A histidine in a short loop between helices is the most distinctive residue of this site on small ribosomal subunit protein bS20 from Aerococcaceae. Around it lie a few nonpolar side chains and many arginines and lysines. The binder is a helical, 94-residue minibinder. All structures and effects on binding described here are computed, not measured.

Target sequence: MANNPSAIKRIRQTATKTDRNRAHVSAMRTAVKKFRSAVESGEGDLQELYKLAAKELDSAATKGLIHKNKAARDKSRLAKLVK

Starting binder sequence: SLEELEKAVIKVFKEVKAAASDLVDLIDAKVGGDPEKDELLDDLDEAFYEFVLEGEIEKIEKAIEIAKKLIGGGEEKLQKLIKLAEKYKKLLSQ

At the start, binder helix 1 runs from target Ile11 to the histidine, His67, while helix 2 faces target Val25, Arg29, Leu65, Ile66, Arg73 and Arg77. Each design adds substitutions to the reference, the best binder so far, and is compared with it.

Tyr49Gln, in helix 2, improves the modelled interface and becomes the reference. Like the tyrosine, the glutamine hydrogen-bonds to target Arg29 and packs against Ile66, but it no longer lies against the arginine. Binder Glu46 now forms a salt bridge with Arg29, suggesting that removing the ring lets this charged pair meet.

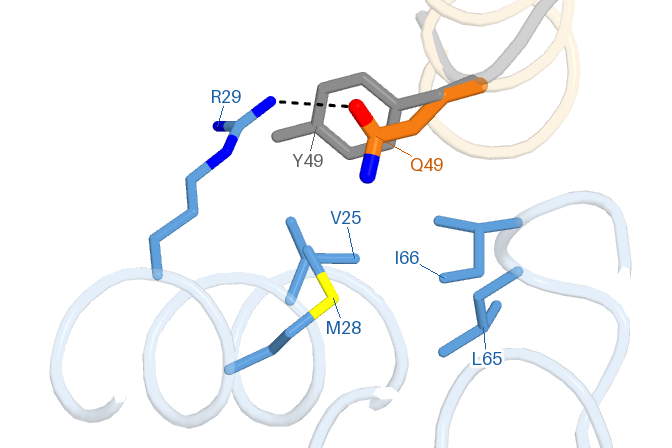
Tyr49Gln near target Val25, Arg29 and Ile66, with the old side chain gray, the new one orange and target residues blue. Only one of the repeated predictions is pictured each time, with dashes for its possible hydrogen bonds; only those that persist from model to model count as bonds in the text.

With Val24Ile/Asp28Asn, both in helix 1, computed binding goes up sharply, and the pair is carried forward. The larger isoleucine still rests on target His67. The asparagine stays against target Asn69 without the former hydrogen bond, and meets Arg73 through a hydrogen bond instead of a salt bridge. Binder Asp42 gains a salt bridge to Arg73, and binder Leu53 gains contact with target Arg22. Fuller packing or less crowding of acids around Arg73 could contribute, but the two substitutions are not tested separately.

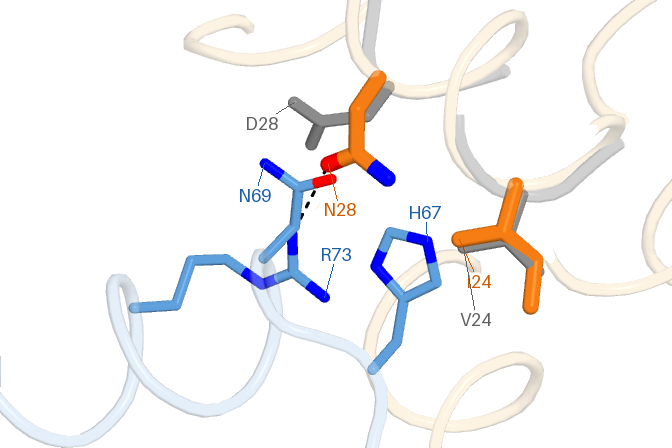
Val24Ile/Asp28Asn with target His67, Asn69 and Arg73.

Gln49Met is predicted to be helpful and joins the reference. The hydrogen bond to target Arg29 disappears, contact with Ile66 remains, and binder Phe48 now also reaches Ile66. A flexible nonpolar chain apparently suits this hydrophobic patch well enough to outweigh the lost polar contact.

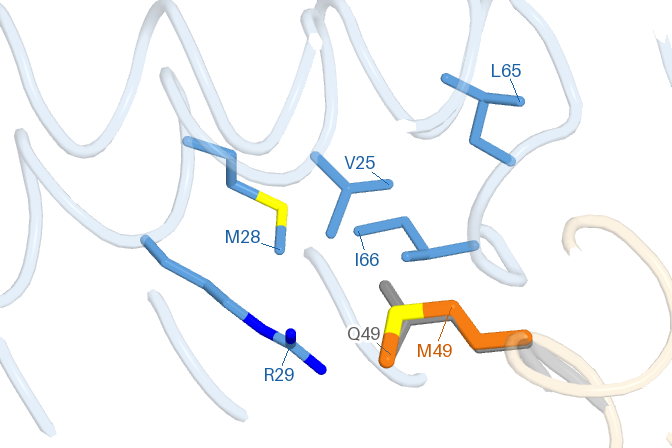
Gln49Met among target Val25, Met28, Arg29, Leu65 and Ile66.

The modelled interface deteriorates greatly with Met49Tyr, which restores the starting residue, so methionine stays. The tyrosine touches target Val25, Arg29 and Ile66 and hydrogen-bonds to Arg29, but binder Phe48 loses Ile66. Since both glutamine and methionine do better, the rigid ring probably fits poorly here despite its extra contacts.

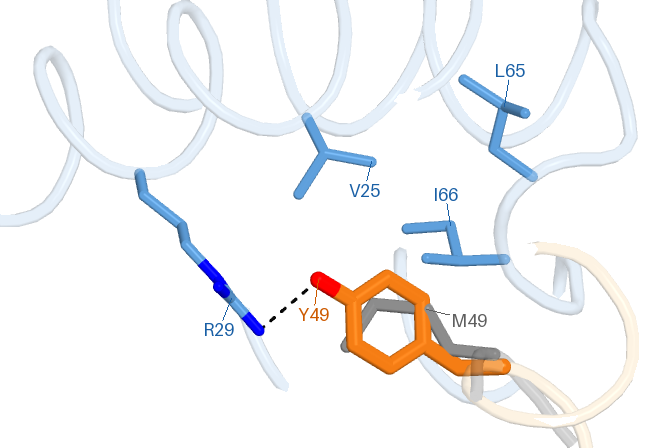
Met49Tyr beside target Val25, Arg29 and Ile66.

Asp45His, in helix 2, leaves computed binding essentially unchanged and is not adopted. The aspartate touches target Lys70 and forms a salt bridge with Arg73; the histidine gives up that bridge, lies against His67, Asn69 and Lys70, and hydrogen-bonds to Asn69. Binder Asp38 picks up Arg73, while binder Asp25, Asn28 and Phe48 each lose an interaction. Gains and losses seem to cancel.

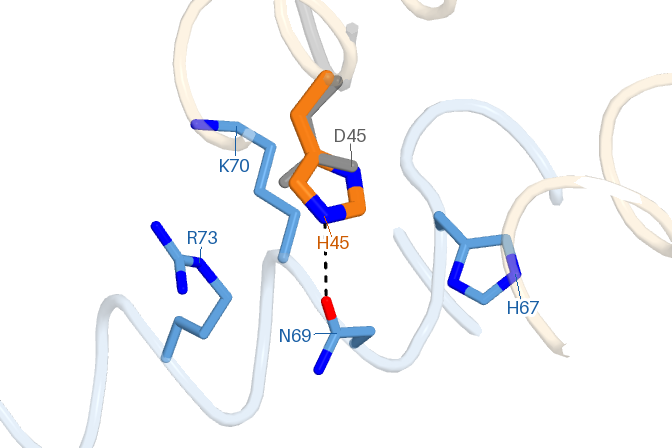
Asp45His with target His67, Asn69, Lys70 and Arg73.

Gly55Asn, in the loop after helix 2, is predicted to be harmless but no improvement, and the reference stands. Where glycine only grazes target Arg12 and Thr16, asparagine contacts both and makes backbone-mediated hydrogen bonds with Arg12. Losses elsewhere may offset this, including those between binder Phe13 and target Ala15 and between binder Leu53 and target Thr18.

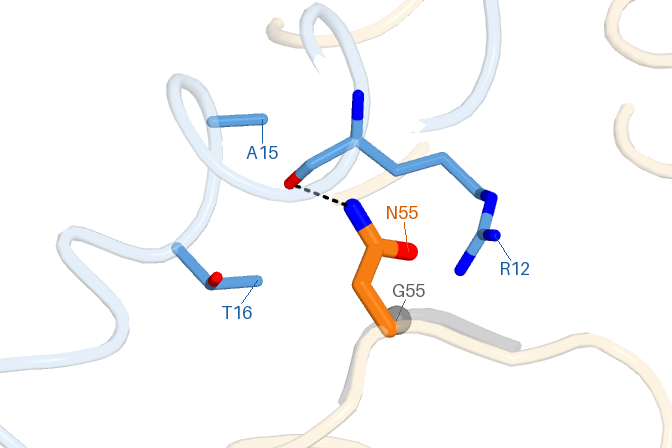
Gly55Asn next to target Arg12, Ala15 and Thr16.

Computed binding goes down with Asn28Gln, and asparagine is retained. Both amides touch target Asn69 and hydrogen-bond to Arg73, so the direct contacts do not explain the difference. The extra methylene may shift the surrounding fit: binder Ser21 gains a hydrogen bond to target His67, but binder Asp25 loses its salt bridge to target Lys68 and binder Phe48 leaves target Ile66.

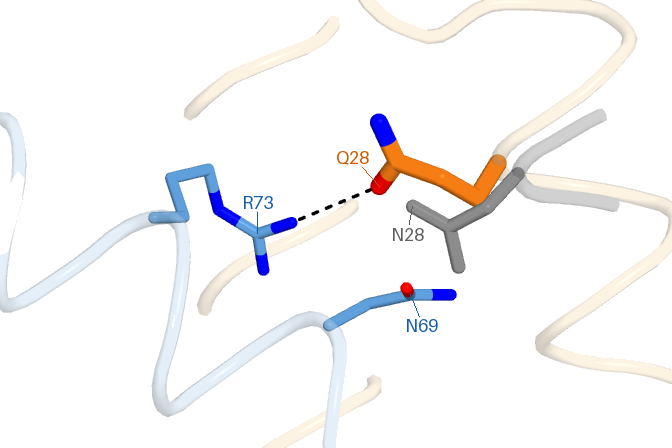
Asn28Gln with target Asn69 and Arg73.

Asp45Glu/Glu56Pro is predicted to be harmful and is set aside. The longer acid at position 45 preserves the contacts with target Lys70 and Arg73, whereas proline in the loop forfeits a salt bridge to target Arg12. Binder Asp38 gains Arg73, but binder Asn28 loses it, and binder Phe48 again loses target Ile66. The missing charge pair is a plausible cost, although neither substitution can be singled out.

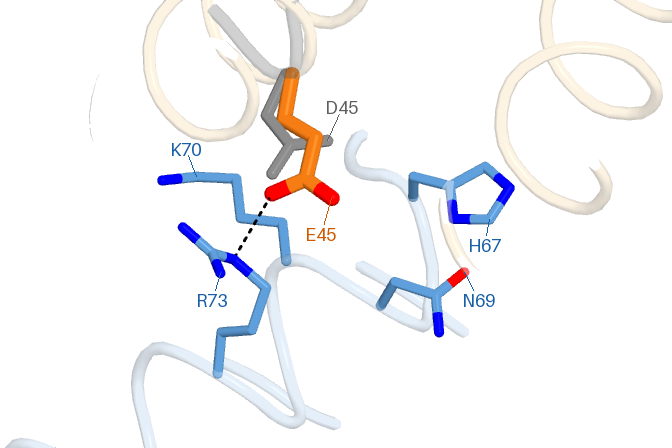
Asp45Glu with target His67, Lys70 and Arg73.

Under Phe51Leu/Leu53Arg, both in helix 2, the modelled interface deteriorates, so the reference is unchanged. Position 51 goes from brushing target Thr16 to having no stable contact. At position 53, arginine keeps target Arg22 and Val25 but loses the leucine's contact with Asn21 and its backbone hydrogen bond to Thr18. It also brings a positive charge close to target Arg29. Repulsion is a likely contributor, though the change at position 51 may matter too.

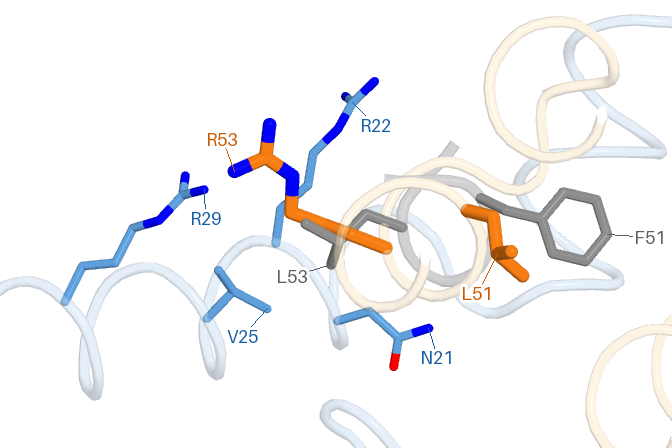
Phe51Leu/Leu53Arg with target Asn21, Arg22, Val25 and Arg29.

Leu5Glu/Phe48Ile lowers computed binding and is dropped. In helix 1, the leucine packs against target Ile11, and in helix 2 the phenylalanine spans target Ile66 and His67; neither replacement holds a lasting contact. Binder Lys17 and Ser21 also lose hydrogen bonds to target Gly64 and His67, respectively. Two separate nonpolar contacts vanish together, which probably accounts for the decline without showing which matters more.

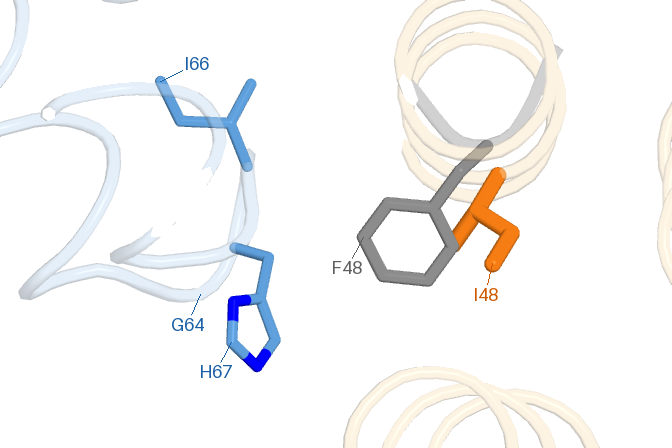
Phe48Ile near target Gly64, Ile66 and His67.

Ile24Tyr/Val52Tyr is predicted to be very harmful and is not kept. The tyrosines retain the earlier contacts, position 24 with target His67 and position 52 with target Leu65, and Tyr24 adds a hydrogen bond to target Arg73. However, binder Lys17, Asp25 and Phe48 lose contacts with target Gly64, Lys68 and Ile66, respectively. One or both rings may be too bulky for the binder to settle around this loop.

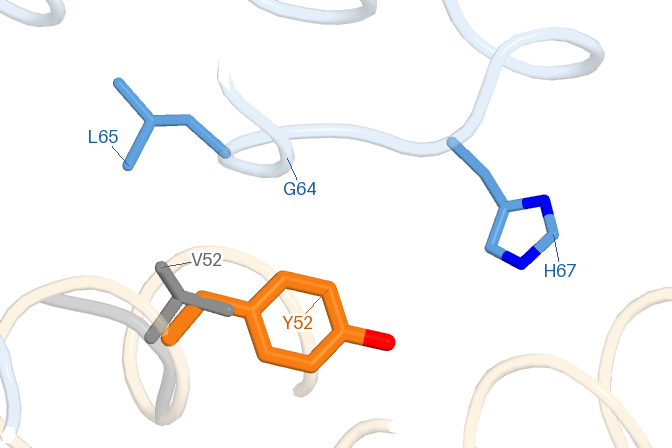
Val52Tyr beside target Gly64, Leu65 and His67.

The modelled interface is about the same with Glu54Trp, at the end of helix 2, and the reference stays. The backbone hydrogen bond to target Arg12 persists, and the indole adds contact with Arg22. A bond made by the main chain needs no particular side chain, which may explain the tolerance.

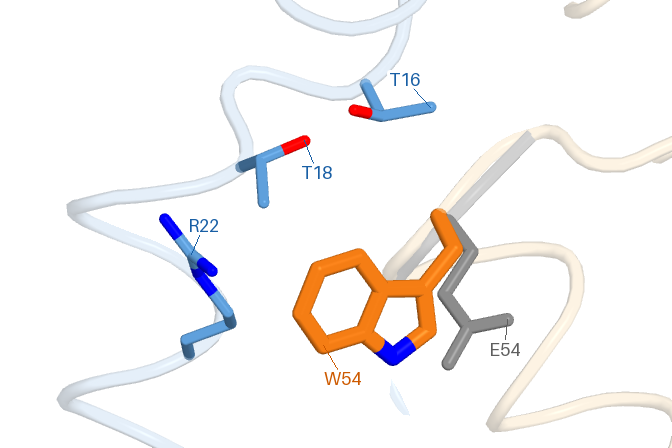
Glu54Trp with target Thr16, Thr18 and Arg22.

Asp25Thr/Glu54Ser raises computed binding and becomes the new reference. In helix 1, threonine keeps the hydrogen bond to target His67 but gives up the salt bridge to Lys68. Serine preserves the backbone bond to target Arg12, and binder Leu2 regains contact with target Ile11. These small shifts do not clearly explain the gain, which belongs to the pair. Even against this basic target, removing two acids can be favorable.

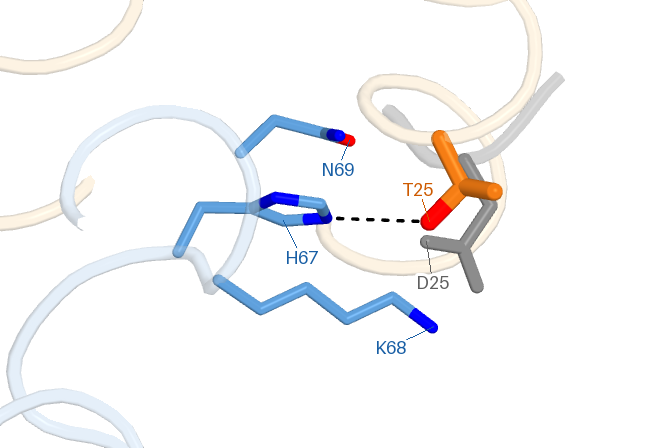
Asp25Thr near target His67, Lys68 and Asn69.

Leu91Met, in helix 4, is predicted to be neutral and is not carried forward. The leucine has only marginal contact with target Ile8, and the methionine has no consistent partner. Binder Leu2 loses target Ala7 and Ile11, and binder Ser54 loses its bond to target Arg12, with little apparent cost.

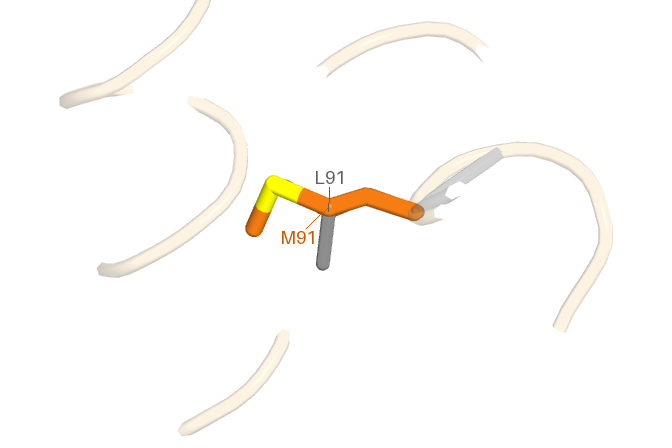
Leu91Met, with no target residue close enough to be drawn.

Computed binding holds roughly level with Ser21Tyr, in helix 1, so serine remains. The backbone hydrogen bond to target His67 survives, while the tyrosine packs against that histidine and hydrogen-bonds to the Lys68 backbone. Binder Phe48 meanwhile loses His67, so one aromatic contact may simply replace another.

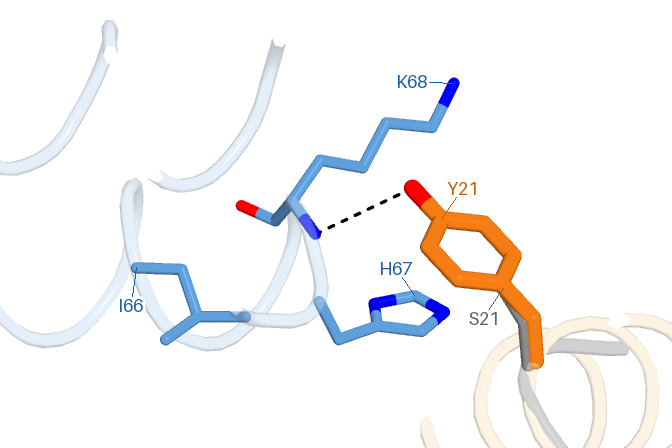
Ser21Tyr with target Ile66, His67 and Lys68.

With Ile24Arg/Leu41Tyr the modelled interface deteriorates, and the pair is discarded. The arginine still touches target His67, and the tyrosine in helix 2 packs against target Arg73, which the leucine scarcely reaches. Binder Asn28 loses its hydrogen bond to Arg73, and binder Asp38 switches from target Arg77 to Arg73. Either added positive charge in a basic region or added bulk beside Arg73 could be responsible.

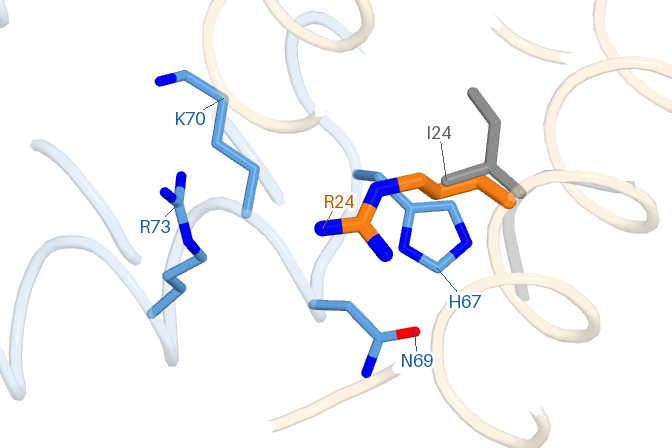
Ile24Arg near target His67, Asn69, Lys70 and Arg73.

The best design overall is the reference established by Asp25Thr/Glu54Ser. It carries Val24Ile/Asp25Thr/Asp28Asn/Tyr49Met/Glu54Ser relative to the start, and its modelled interface is both much improved and confidently predicted.

Final binder sequence: SLEELEKAVIKVFKEVKAAASDLITLINAKVGGDPEKDELLDDLDEAFMEFVLSGEIEKIEKAIEIAKKLIGGGEEKLQKLIKLAEKYKKLLSQ

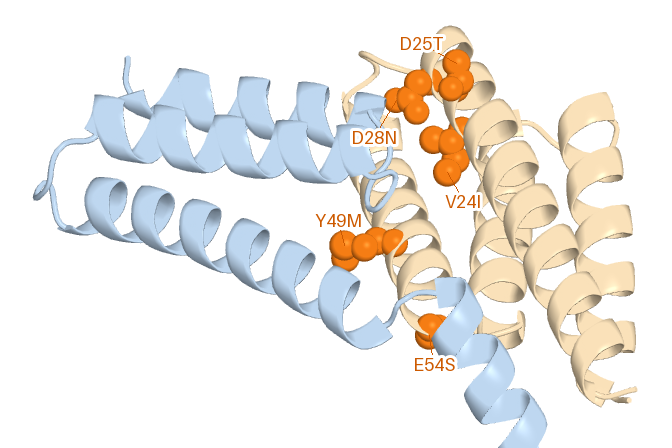
The whole final complex, with the target pale blue, the binder pale orange and side chains that differ from the start as orange spheres.

For this target, the predictions favor nonpolar packing bordered by polar and acidic groups. Binder Phe48, Met49 and Val52 cover target Leu65 to His67, with Met49 and Leu53 meeting Val25. The clearest preference is at position 49, for flexible methionine over glutamine and especially tyrosine. Around target His67, Asn69 and Arg73, the favored binder combination is aliphatic Ile24 with short, neutral Thr25 and Asn28. Binder Leu2, Leu5, Val9, Ile10 and Phe13 supply a second nonpolar patch around target Ile11 and Ala15, while acids at binder positions 38, 42, 45 and 46 pair with target Arg77, Arg73 and Arg29. Binder positions 21 and 54 bond through the backbone and tolerate large side chains without predicted benefit.

The predictions disfavor tyrosine at binder position 49 and glutamine at 28. From paired substitutions only, they also argue against tyrosines at 24 and 52, arginine at 24 or 53 near the target's own positive charges, and giving up the packing of Leu5 and Phe48.